Client: What is the starting design, and how does it sit on CrdC from Archangium gephyra?
Target: MATGSRSITGMLLCRAGHQRVAFSAHEVATIESPGTFGGLAGSACQAFGAATGAERILVAASGEAVGVDALEIDSEPHTVLPAPTVLERVAGGSLRGFVQLRGGLWPLMSLVEFGRFLAPGAREAA
Starting antibody Fv: VH: QVQLQESGPGLVKPSETLSLTCSVSGGSISDGLLTWIRQPPGKGLEWVGYINRRGNTRYNPSLKSRITISVAPSKNHFSLELTSMTAADTAVYYCARLGVEGEVLYMYWGQGTLVTVSS VL: DIVMTQSPVSLPVTPGEPASISCNSSQSLEDPDGIIQLDWYLQKPGQSPKLMIYLNSIRVFGVPDRFSGSGSGTDFTLKISRVEAEDVGVYYCMQKRNGLYTFGPGTRVDIK

The two are predicted to dock like this:
Amino acid sequence: MATGSRSITGMLLCRAGHQRVAFSAHEVATIESPGTFGGLAGSACQAFGAATGAERILVAASGEAVGVDALEIDSEPHTVLPAPTVLERVAGGSLRGFVQLRGGLWPLMSLVEFGRFLAPGAREAA
Amino acid sequence: QVQLQESGPGLVKPSETLSLTCSVSGGSISDGLLTWIRQPPGKGLEWVGYINRRGNTRYNPSLKSRITISVAPSKNHFSLELTSMTAADTAVYYCARLGVEGEVLYMYWGQGTLVTVSS
Amino acid sequence: DIVMTQSPVSLPVTPGEPASISCNSSQSLEDPDGIIQLDWYLQKPGQSPKLMIYLNSIRVFGVPDRFSGSGSGTDFTLKISRVEAEDVGVYYCMQKRNGLYTFGPGTRVDIK
């Protein structure tokens, strides 16, 4: 019997300001601090309305980078709940779905697409 | 399927510069972390460095002053230059690309090319 | 700089039995959030290396679940719950703190 659901194993559970966001660990090539990262990073904290910048930088293999405040690894399999199409369009394609865990619903984001969405200048083009 | 192939000289004289090129087919070099790793004959792996599409590089600190890694996007190639070669630099040199395709992490490697430093 | 060591240097195995490979670092590979920046590679005879496990515990797609990584601080282990003939090769751990990579010296796994 087909279940119809997607599953993910390996996530980085992140805090960005007051919000929680998850990324697939598969997309993360390095994890750096702002002091060691020599490139430009989009800030999930600022995108979600926090006044301060990020403490940690998640860097994709292709170079896209997203700053977050904190992170934790989850290596167990989880079911990915689909997102409504309208939310996917609003997020510029960066929203993959949701994961239910720790008593809450966590948006699962593509690091590459969210990094592009947050890049300096991307929102100005809109 | 992404494929990588190293090309360059197999023999380099001491003090000269090694220049290697990695040709990538079946995928874009902009989609991944472009890496050089070497392996002296009969020994373990040693990371040389990497570059991403933004031009950000990281080099092995023990080799840093001698390394230049660069990209040629129009040819879908990336390159390694290693200056002041010595016998200690004799190794098989691998290029590799770490990237994500869809929701899956892939690491593709060239087959490696032996570079010998000899008088 | 972080020095990586591995043990044993050579590990003869019998198919169907478990195997365990140790990797040690001169400094903690945990960041303040407890994330362990350690990967495992396998180089089969005559082949280029391949990534098996990243961030200590996450298997790359297609890697059988008989492989698992564990450990903390400076001490890490790769386990193979039931060794198969195709598992022969040299296993390398690699630390990647702050985007700088250092390989361990390798552990050769051979069939007895």

Consultant: Structures and binding effects here are all computed, never measured. H: and L: mark the heavy and light chains, numbered sequentially; unprefixed residues are the target's. H:Leu33 and CDR-H2 lie against Ala61 to Glu64, H:Arg58 pairs with Glu32, and H:Leu105 rests on His26. L:Asp31 and L:Asp33 pair with Arg56, while L:Ile35 covers Leu71 to Ile73.

Client: What about H:glycine 32 to asparagine, L:asparagine 98 to phenylalanine and L:tyrosine 101 to phenylalanine?

Consultant: Predicted binding is essentially unchanged, so the start remains the incumbent, our best so far. All three positions only graze the target beforehand. L:Phe98 now packs on Thr36 and H:Asp31 pairs with Arg116, without net benefit.

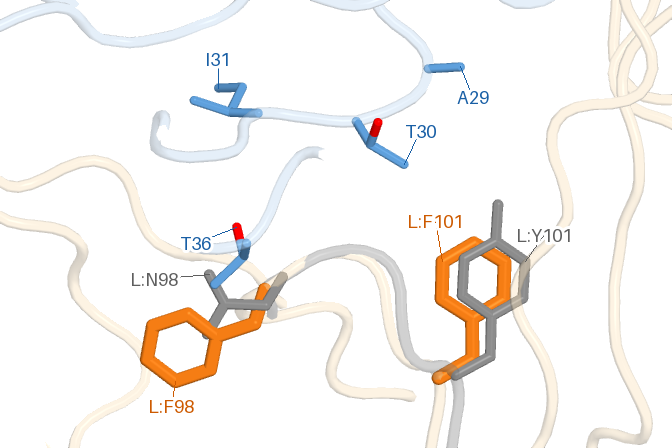
The L:Phe98 and L:Phe101 swaps near Thr30 and Thr36, with old side chains gray, new ones orange and target residues blue. In every panel, a dashed line is a polar contact in that particular model; the text goes by what most predictions agree on, which may be fewer bonds.

Client: And H:arginine 58 to tryptophan, L:aspartate 31 to leucine and L:glycine 99 to isoleucine?

Consultant: This design is far inferior by the score and has no reliable pose. It removes charges that pair with Glu32 and Arg56, a plausible cause.

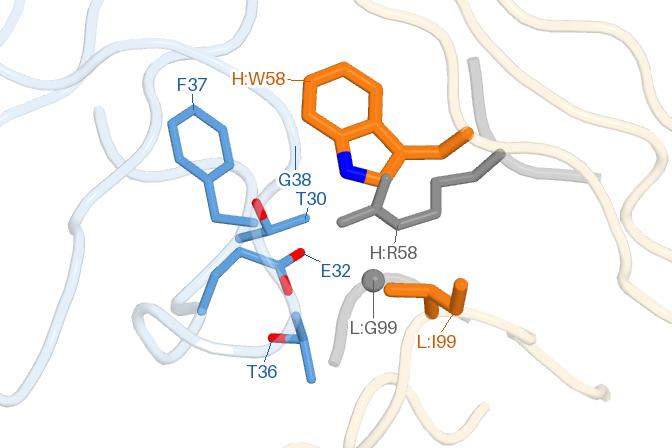
The H:Trp58 and L:Ile99 swaps near Thr30, Glu32 and Thr36.

Client: H:aspartate 31 to glycine, L:isoleucine 35 to leucine and L:leucine 55 to arginine?

Consultant: Predicted binding is greatly reduced, and the placement is uncertain. H:Asp31 is peripheral, but both light-chain residues normally pack on Ile73. Altering shape and adding charge may spoil that hydrophobic patch.

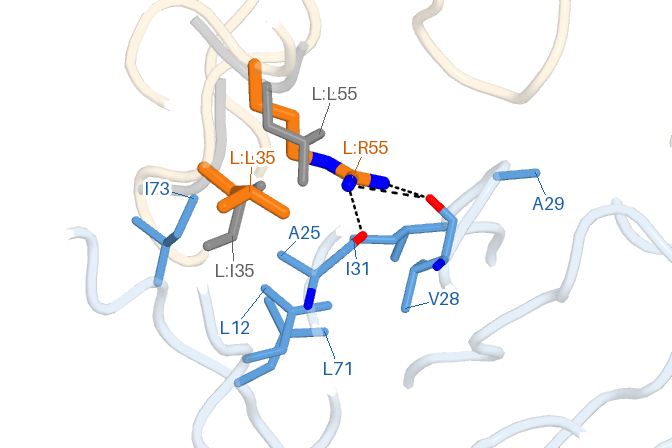
The L:Leu35 and L:Arg55 swaps near Leu71 and Ile73.

Client: H:leucine 33 to valine, H:arginine 54 to phenylalanine and L:isoleucine 58 to lysine?

Consultant: The set is predicted to be very damaging. The original residues touch Ala61, Gly63 and Ile73 respectively, but without a trustworthy pose I cannot say which change matters.

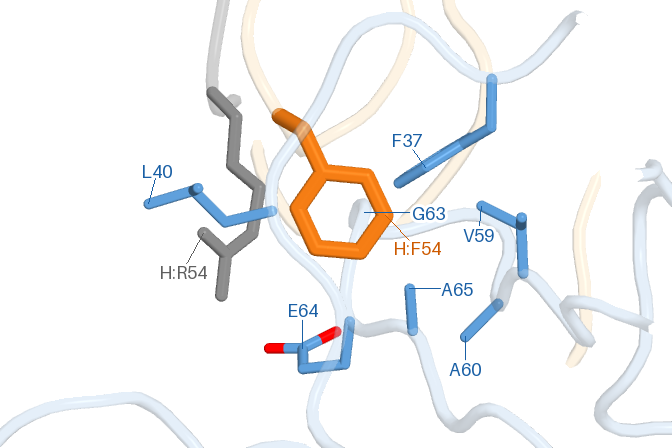
The H:Phe54 swap overlaid on the incumbent's pose, near Gly63 and Glu64.

Client: H:glycine 99 to methionine, L:aspartate 31 to tyrosine and L:glutamine 37 to valine?

Consultant: By the score it is far inferior, with no convincing pose. The glycine and glutamine make little contact, whereas the aspartate pairs with Arg56, making that lost charge a suspect.

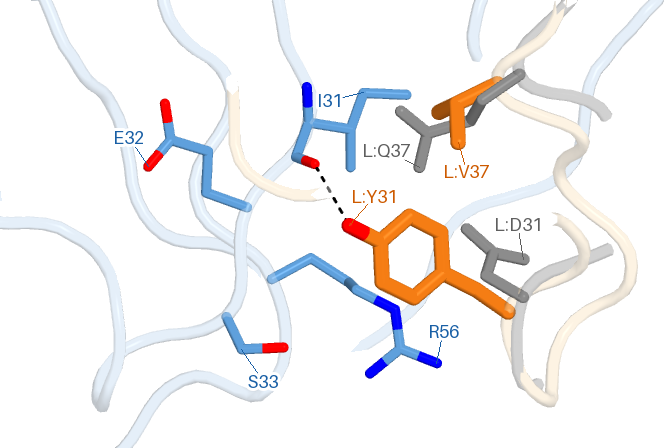
The L:Tyr31 and L:Val37 swaps near Ile31 and Arg56.

Client: H:asparagine 56 to arginine?

Consultant: Predicted binding is improved, making this the incumbent. In CDR-H2, asparagine only brushes Gly39. Arginine forms a salt bridge with Glu32, packs on Phe37 and hydrogen-bonds to its backbone, so length and positive charge both seem useful.

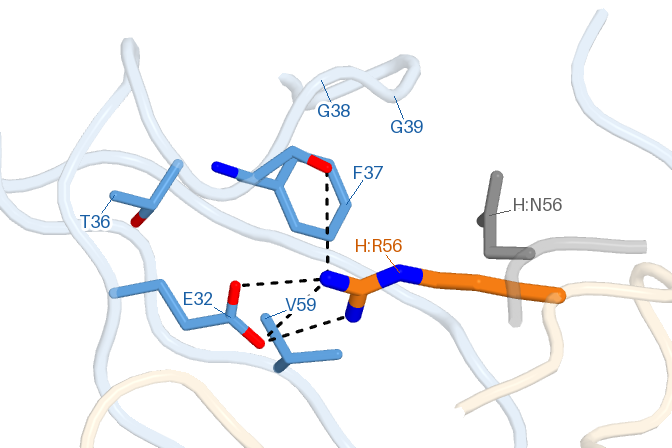
The H:Arg56 swap near Glu32, Phe37 and Gly39.

Client: H:arginine 54 to tyrosine, H:arginine 58 to lysine and H:valine 104 to isoleucine?

Consultant: This design is superior by the score and becomes the incumbent. Where H:Arg54 has come to sit loosely, tyrosine packs on Gly63, Glu64 and Arg123 and hydrogen-bonds to Glu64. H:Lys58 keeps the Glu32 salt bridge and bonds to the Thr36 backbone, while H:Ile104 skims His26. No swap can be credited separately.

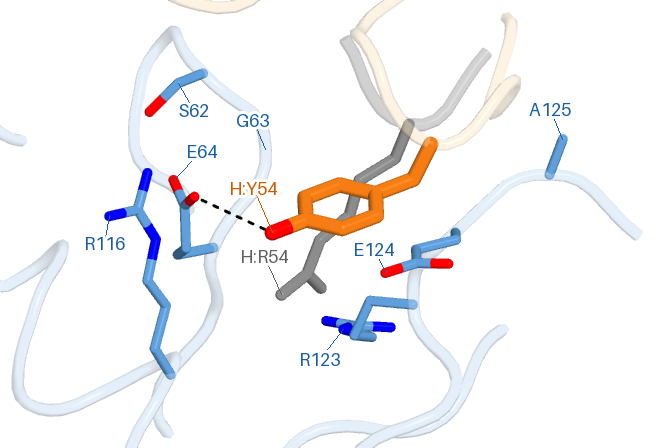
The H:Tyr54 swap near Gly63, Glu64 and Arg123.

Client: H:serine 30 to aspartate, L:isoleucine 35 to leucine and L:lysine 96 to methionine?

Consultant: Predicted binding is sharply reduced. L:Leu35 trades Glu72 for Ile31, the other two stay marginal, and H:Arg53 loses its Glu64 salt bridge. These modest shifts hardly explain the drop.

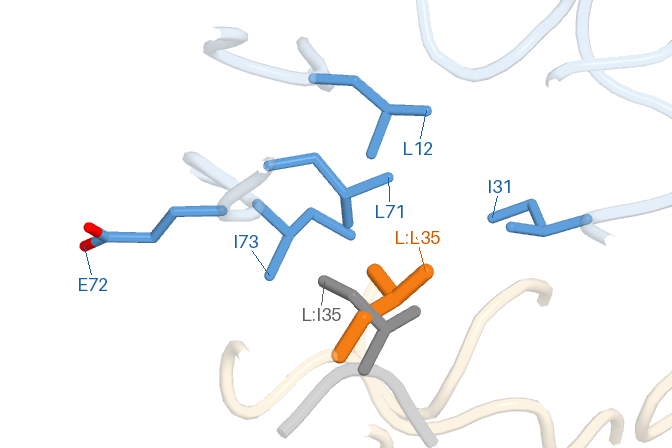
The L:Leu35 swap near Ile31, Leu71 and Ile73.

Client: H:tyrosine 50 to arginine, H:arginine 56 to lysine and L:isoleucine 58 to glutamate?

Consultant: They are predicted to be damaging. H:Arg50 gains salt bridges with Glu32 and Glu124, and L:Glu58 bonds to Ser75. However, H:Lys56 leaves Phe37 for the target's C-terminus, and the H:Arg53 link to Glu64 disappears. The new contacts apparently fail to compensate.

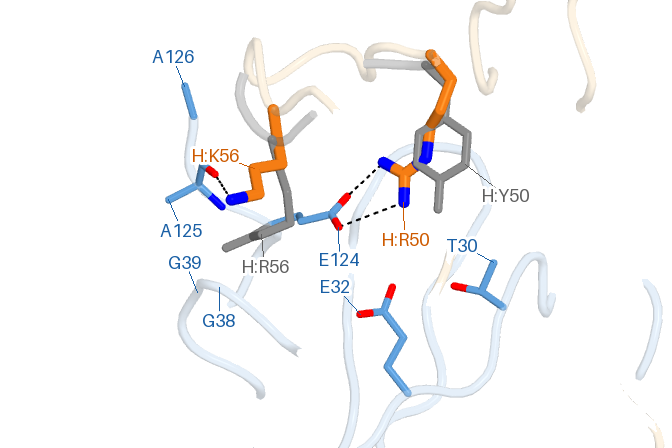
The H:Lys56 and H:Arg50 swaps near Glu32, Glu124 and Ala125.

Client: L:glycine 99 to arginine?

Consultant: That design is far inferior by the score. In CDR-L3, glycine lies lightly against Thr30 to Glu32. Arginine pairs with Glu32 and Glu124, but H:Lys58 loses Glu32 and H:Leu33 loses its backbone bond to Ala61. The newcomer probably competes with the heavy chain and shifts it.

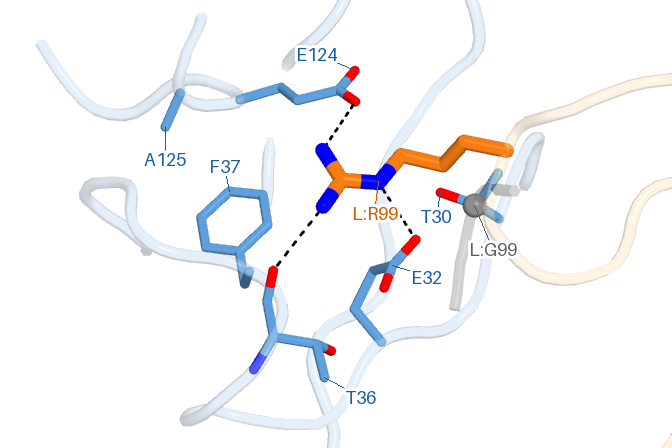
The L:Arg99 swap near Thr30, Glu32 and Glu124.

Client: H:tyrosine 50 to leucine, H:tyrosine 54 to lysine and L:glycine 99 to tyrosine?

Consultant: Predicted binding is heavily reduced. H:Leu50 makes no lasting contact, and H:Lys54 gives up the ring's packing. L:Tyr99 presses on Thr30 and Glu32 while H:Lys58 again loses Glu32, suggesting that bulk there crowds it out.

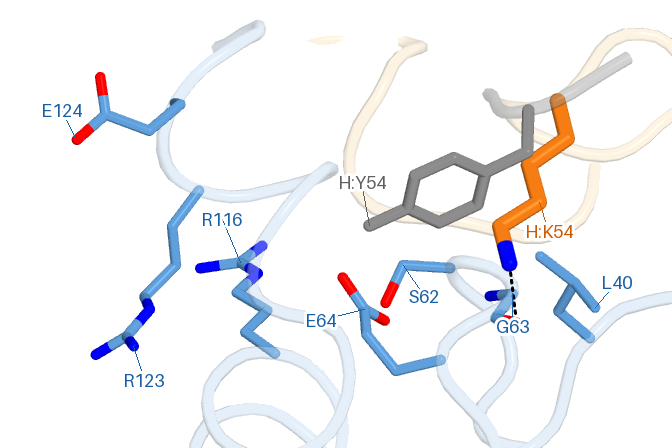
The H:Lys54 swap near Gly63 and Glu64.

Client: H:tyrosine 54 to phenylalanine?

Consultant: The swap is predicted to be tolerated, and the incumbent stays. Phenylalanine keeps the Gly63 packing but loses Glu64 and Arg123. The ring against glycine therefore seems more important than the hydroxyl.

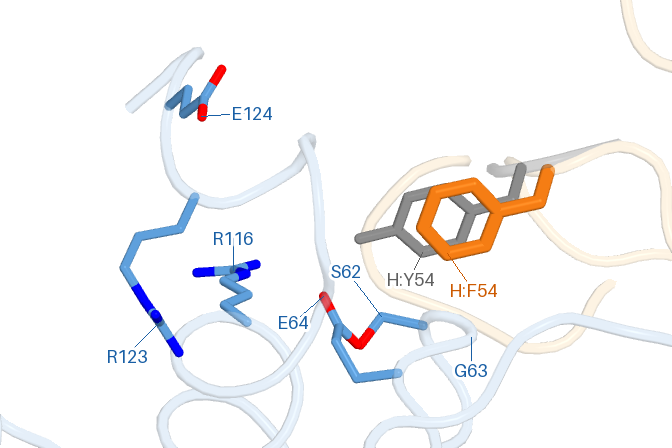
The H:Phe54 swap near Gly63, Glu64 and Arg123.

Client: H:asparagine 52 to leucine, L:aspartate 33 to arginine and L:glutamine 37 to phenylalanine?

Consultant: It is much inferior by the score, lacking a dependable pose. Reversing the charge facing Arg56 could turn attraction into repulsion, though the asparagine's contact with Gly63 is also at stake.

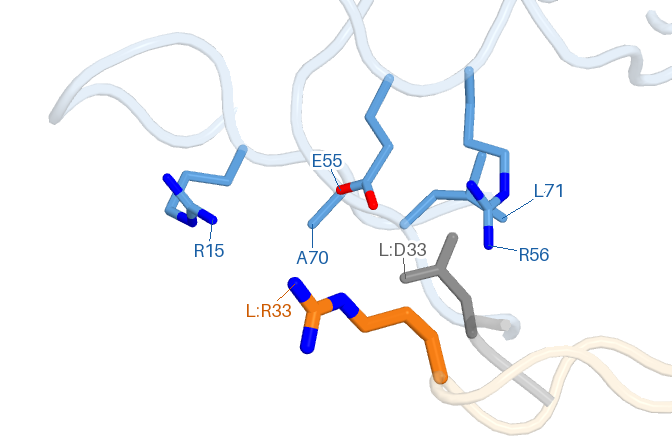
The L:Arg33 swap near Arg56, Ala70 and Leu71.

Client: H:aspartate 31 to asparagine, H:tyrosine 54 to glutamate and H:arginine 56 to tyrosine?

Consultant: Predicted binding is reduced. H:Asn31 stays peripheral, and H:Tyr56 keeps Phe37 while adding Gly38. H:Glu54 loses steady contact, perhaps because it lacks a ring and is repelled by Glu64.

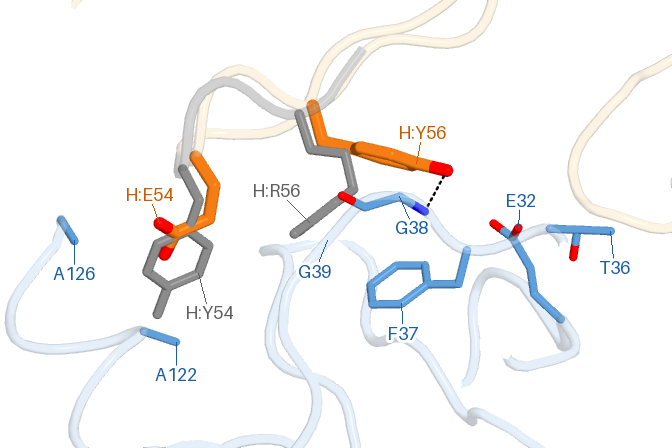
The H:Tyr56 and H:Glu54 swaps near Phe37, Gly38 and Ala122.

Client: H:glycine 32 to methionine, H:tyrosine 54 to histidine and L:isoleucine 58 to valine?

Consultant: Together they are predicted to be damaging. H:Met32 adds little, and the smaller, more polar ring of H:His54 only grazes Gly63. L:Val58 keeps Ile73 and adds Gly10 and Ser75, but L:Leu55 comes off Ile73.

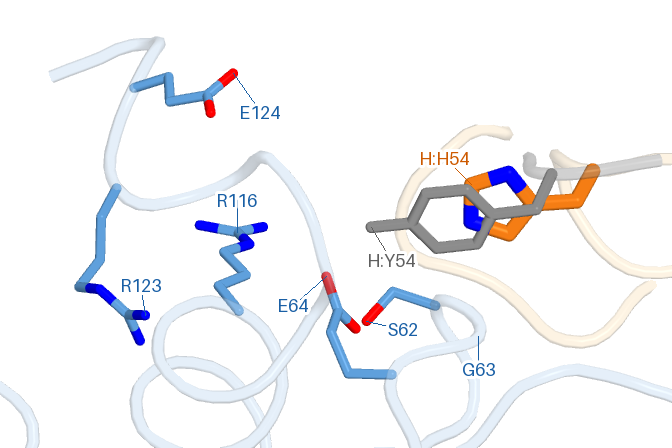
The H:His54 swap near Ser62, Gly63 and Glu64.

Client: L:glutamine 37 to phenylalanine alone?

Consultant: The design is inferior by the score. This CDR-L1 position goes from brushing Ile31 to packing on it, but L:Tyr54 loses its packing on Ala25 and His26, and L:Asn98 its bond to Thr36. The ring may nudge the light chain out of position.

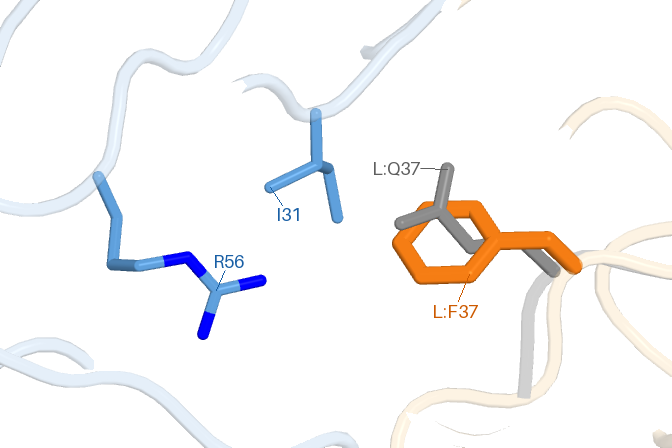
The L:Phe37 swap near Ile31 and Arg56.

Client: H:leucine 33 to arginine, H:glutamate 103 to glycine and H:leucine 105 to arginine?

Consultant: The combination is predicted to be advantageous and becomes the incumbent. H:Arg33 keeps the Ala61 contacts and hydrogen-bonds to Thr30. In CDR-H3, H:Arg105 still packs on His26 and now bonds to the backbone of Ala25, His26 and Val28. H:Gly103 gives up links to His26 and Arg96; elsewhere, H:Arg53 loses Glu64 and H:Arg56 leaves Phe37. Arginine's long stem and hydrogen-bonding tip plausibly outweigh these losses, though no swap is isolated.

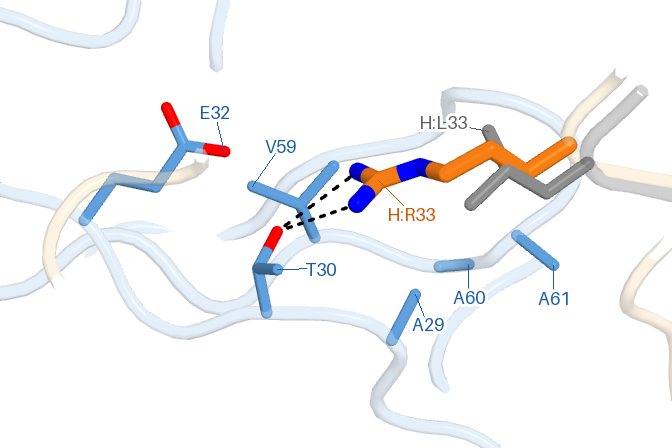
The H:Arg33 swap near Thr30 and Ala61.

Client: Which design is best overall?

Consultant: That last one, far superior to the start by the score and confidently modelled. It carries H:Arg33, H:Tyr54, H:Arg56, H:Lys58, H:Gly103, H:Ile104 and H:Arg105.
Final sequence: VH: QVQLQESGPGLVKPSETLSLTCSVSGGSISDGRLTWIRQPPGKGLEWVGYINRYGRTKYNPSLKSRITISVAPSKNHFSLELTSMTAADTAVYYCARLGVEGGIRYMYWGQGTLVTVSS VL: DIVMTQSPVSLPVTPGEPASISCNSSQSLEDPDGIIQLDWYLQKPGQSPKLMIYLNSIRVFGVPDRFSGSGSGTDFTLKISRVEAEDVGVYYCMQKRNGLYTFGPGTRVDIK

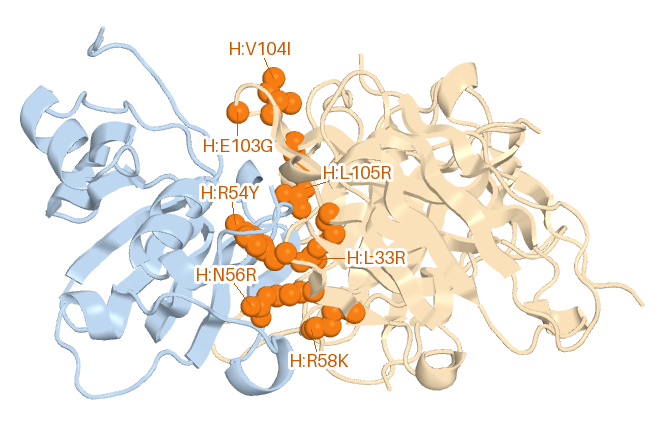
The final complex, with the target pale blue, the binder pale orange and side chains differing from the start as orange spheres.

Client: So what does this target want?

Consultant: The predictions favor long, positive side chains that donate hydrogen bonds: H:Arg56 along Phe37 to Gly39, H:Lys58 at Glu32, and probably H:Arg33 at Thr30 and H:Arg105 at Ala25 to Val28. Gly63 suits tyrosine or phenylalanine at H:54. They also favor keeping L:Asp31 and L:Asp33 facing Arg56, and hydrophobic L:Ile35 and L:Leu55 on Ile73, although these change only in combinations. They disfavor bulk at L:Gly99, phenylalanine at L:Gln37, and new contacts that displace the heavy chain from Glu32 and Ala61.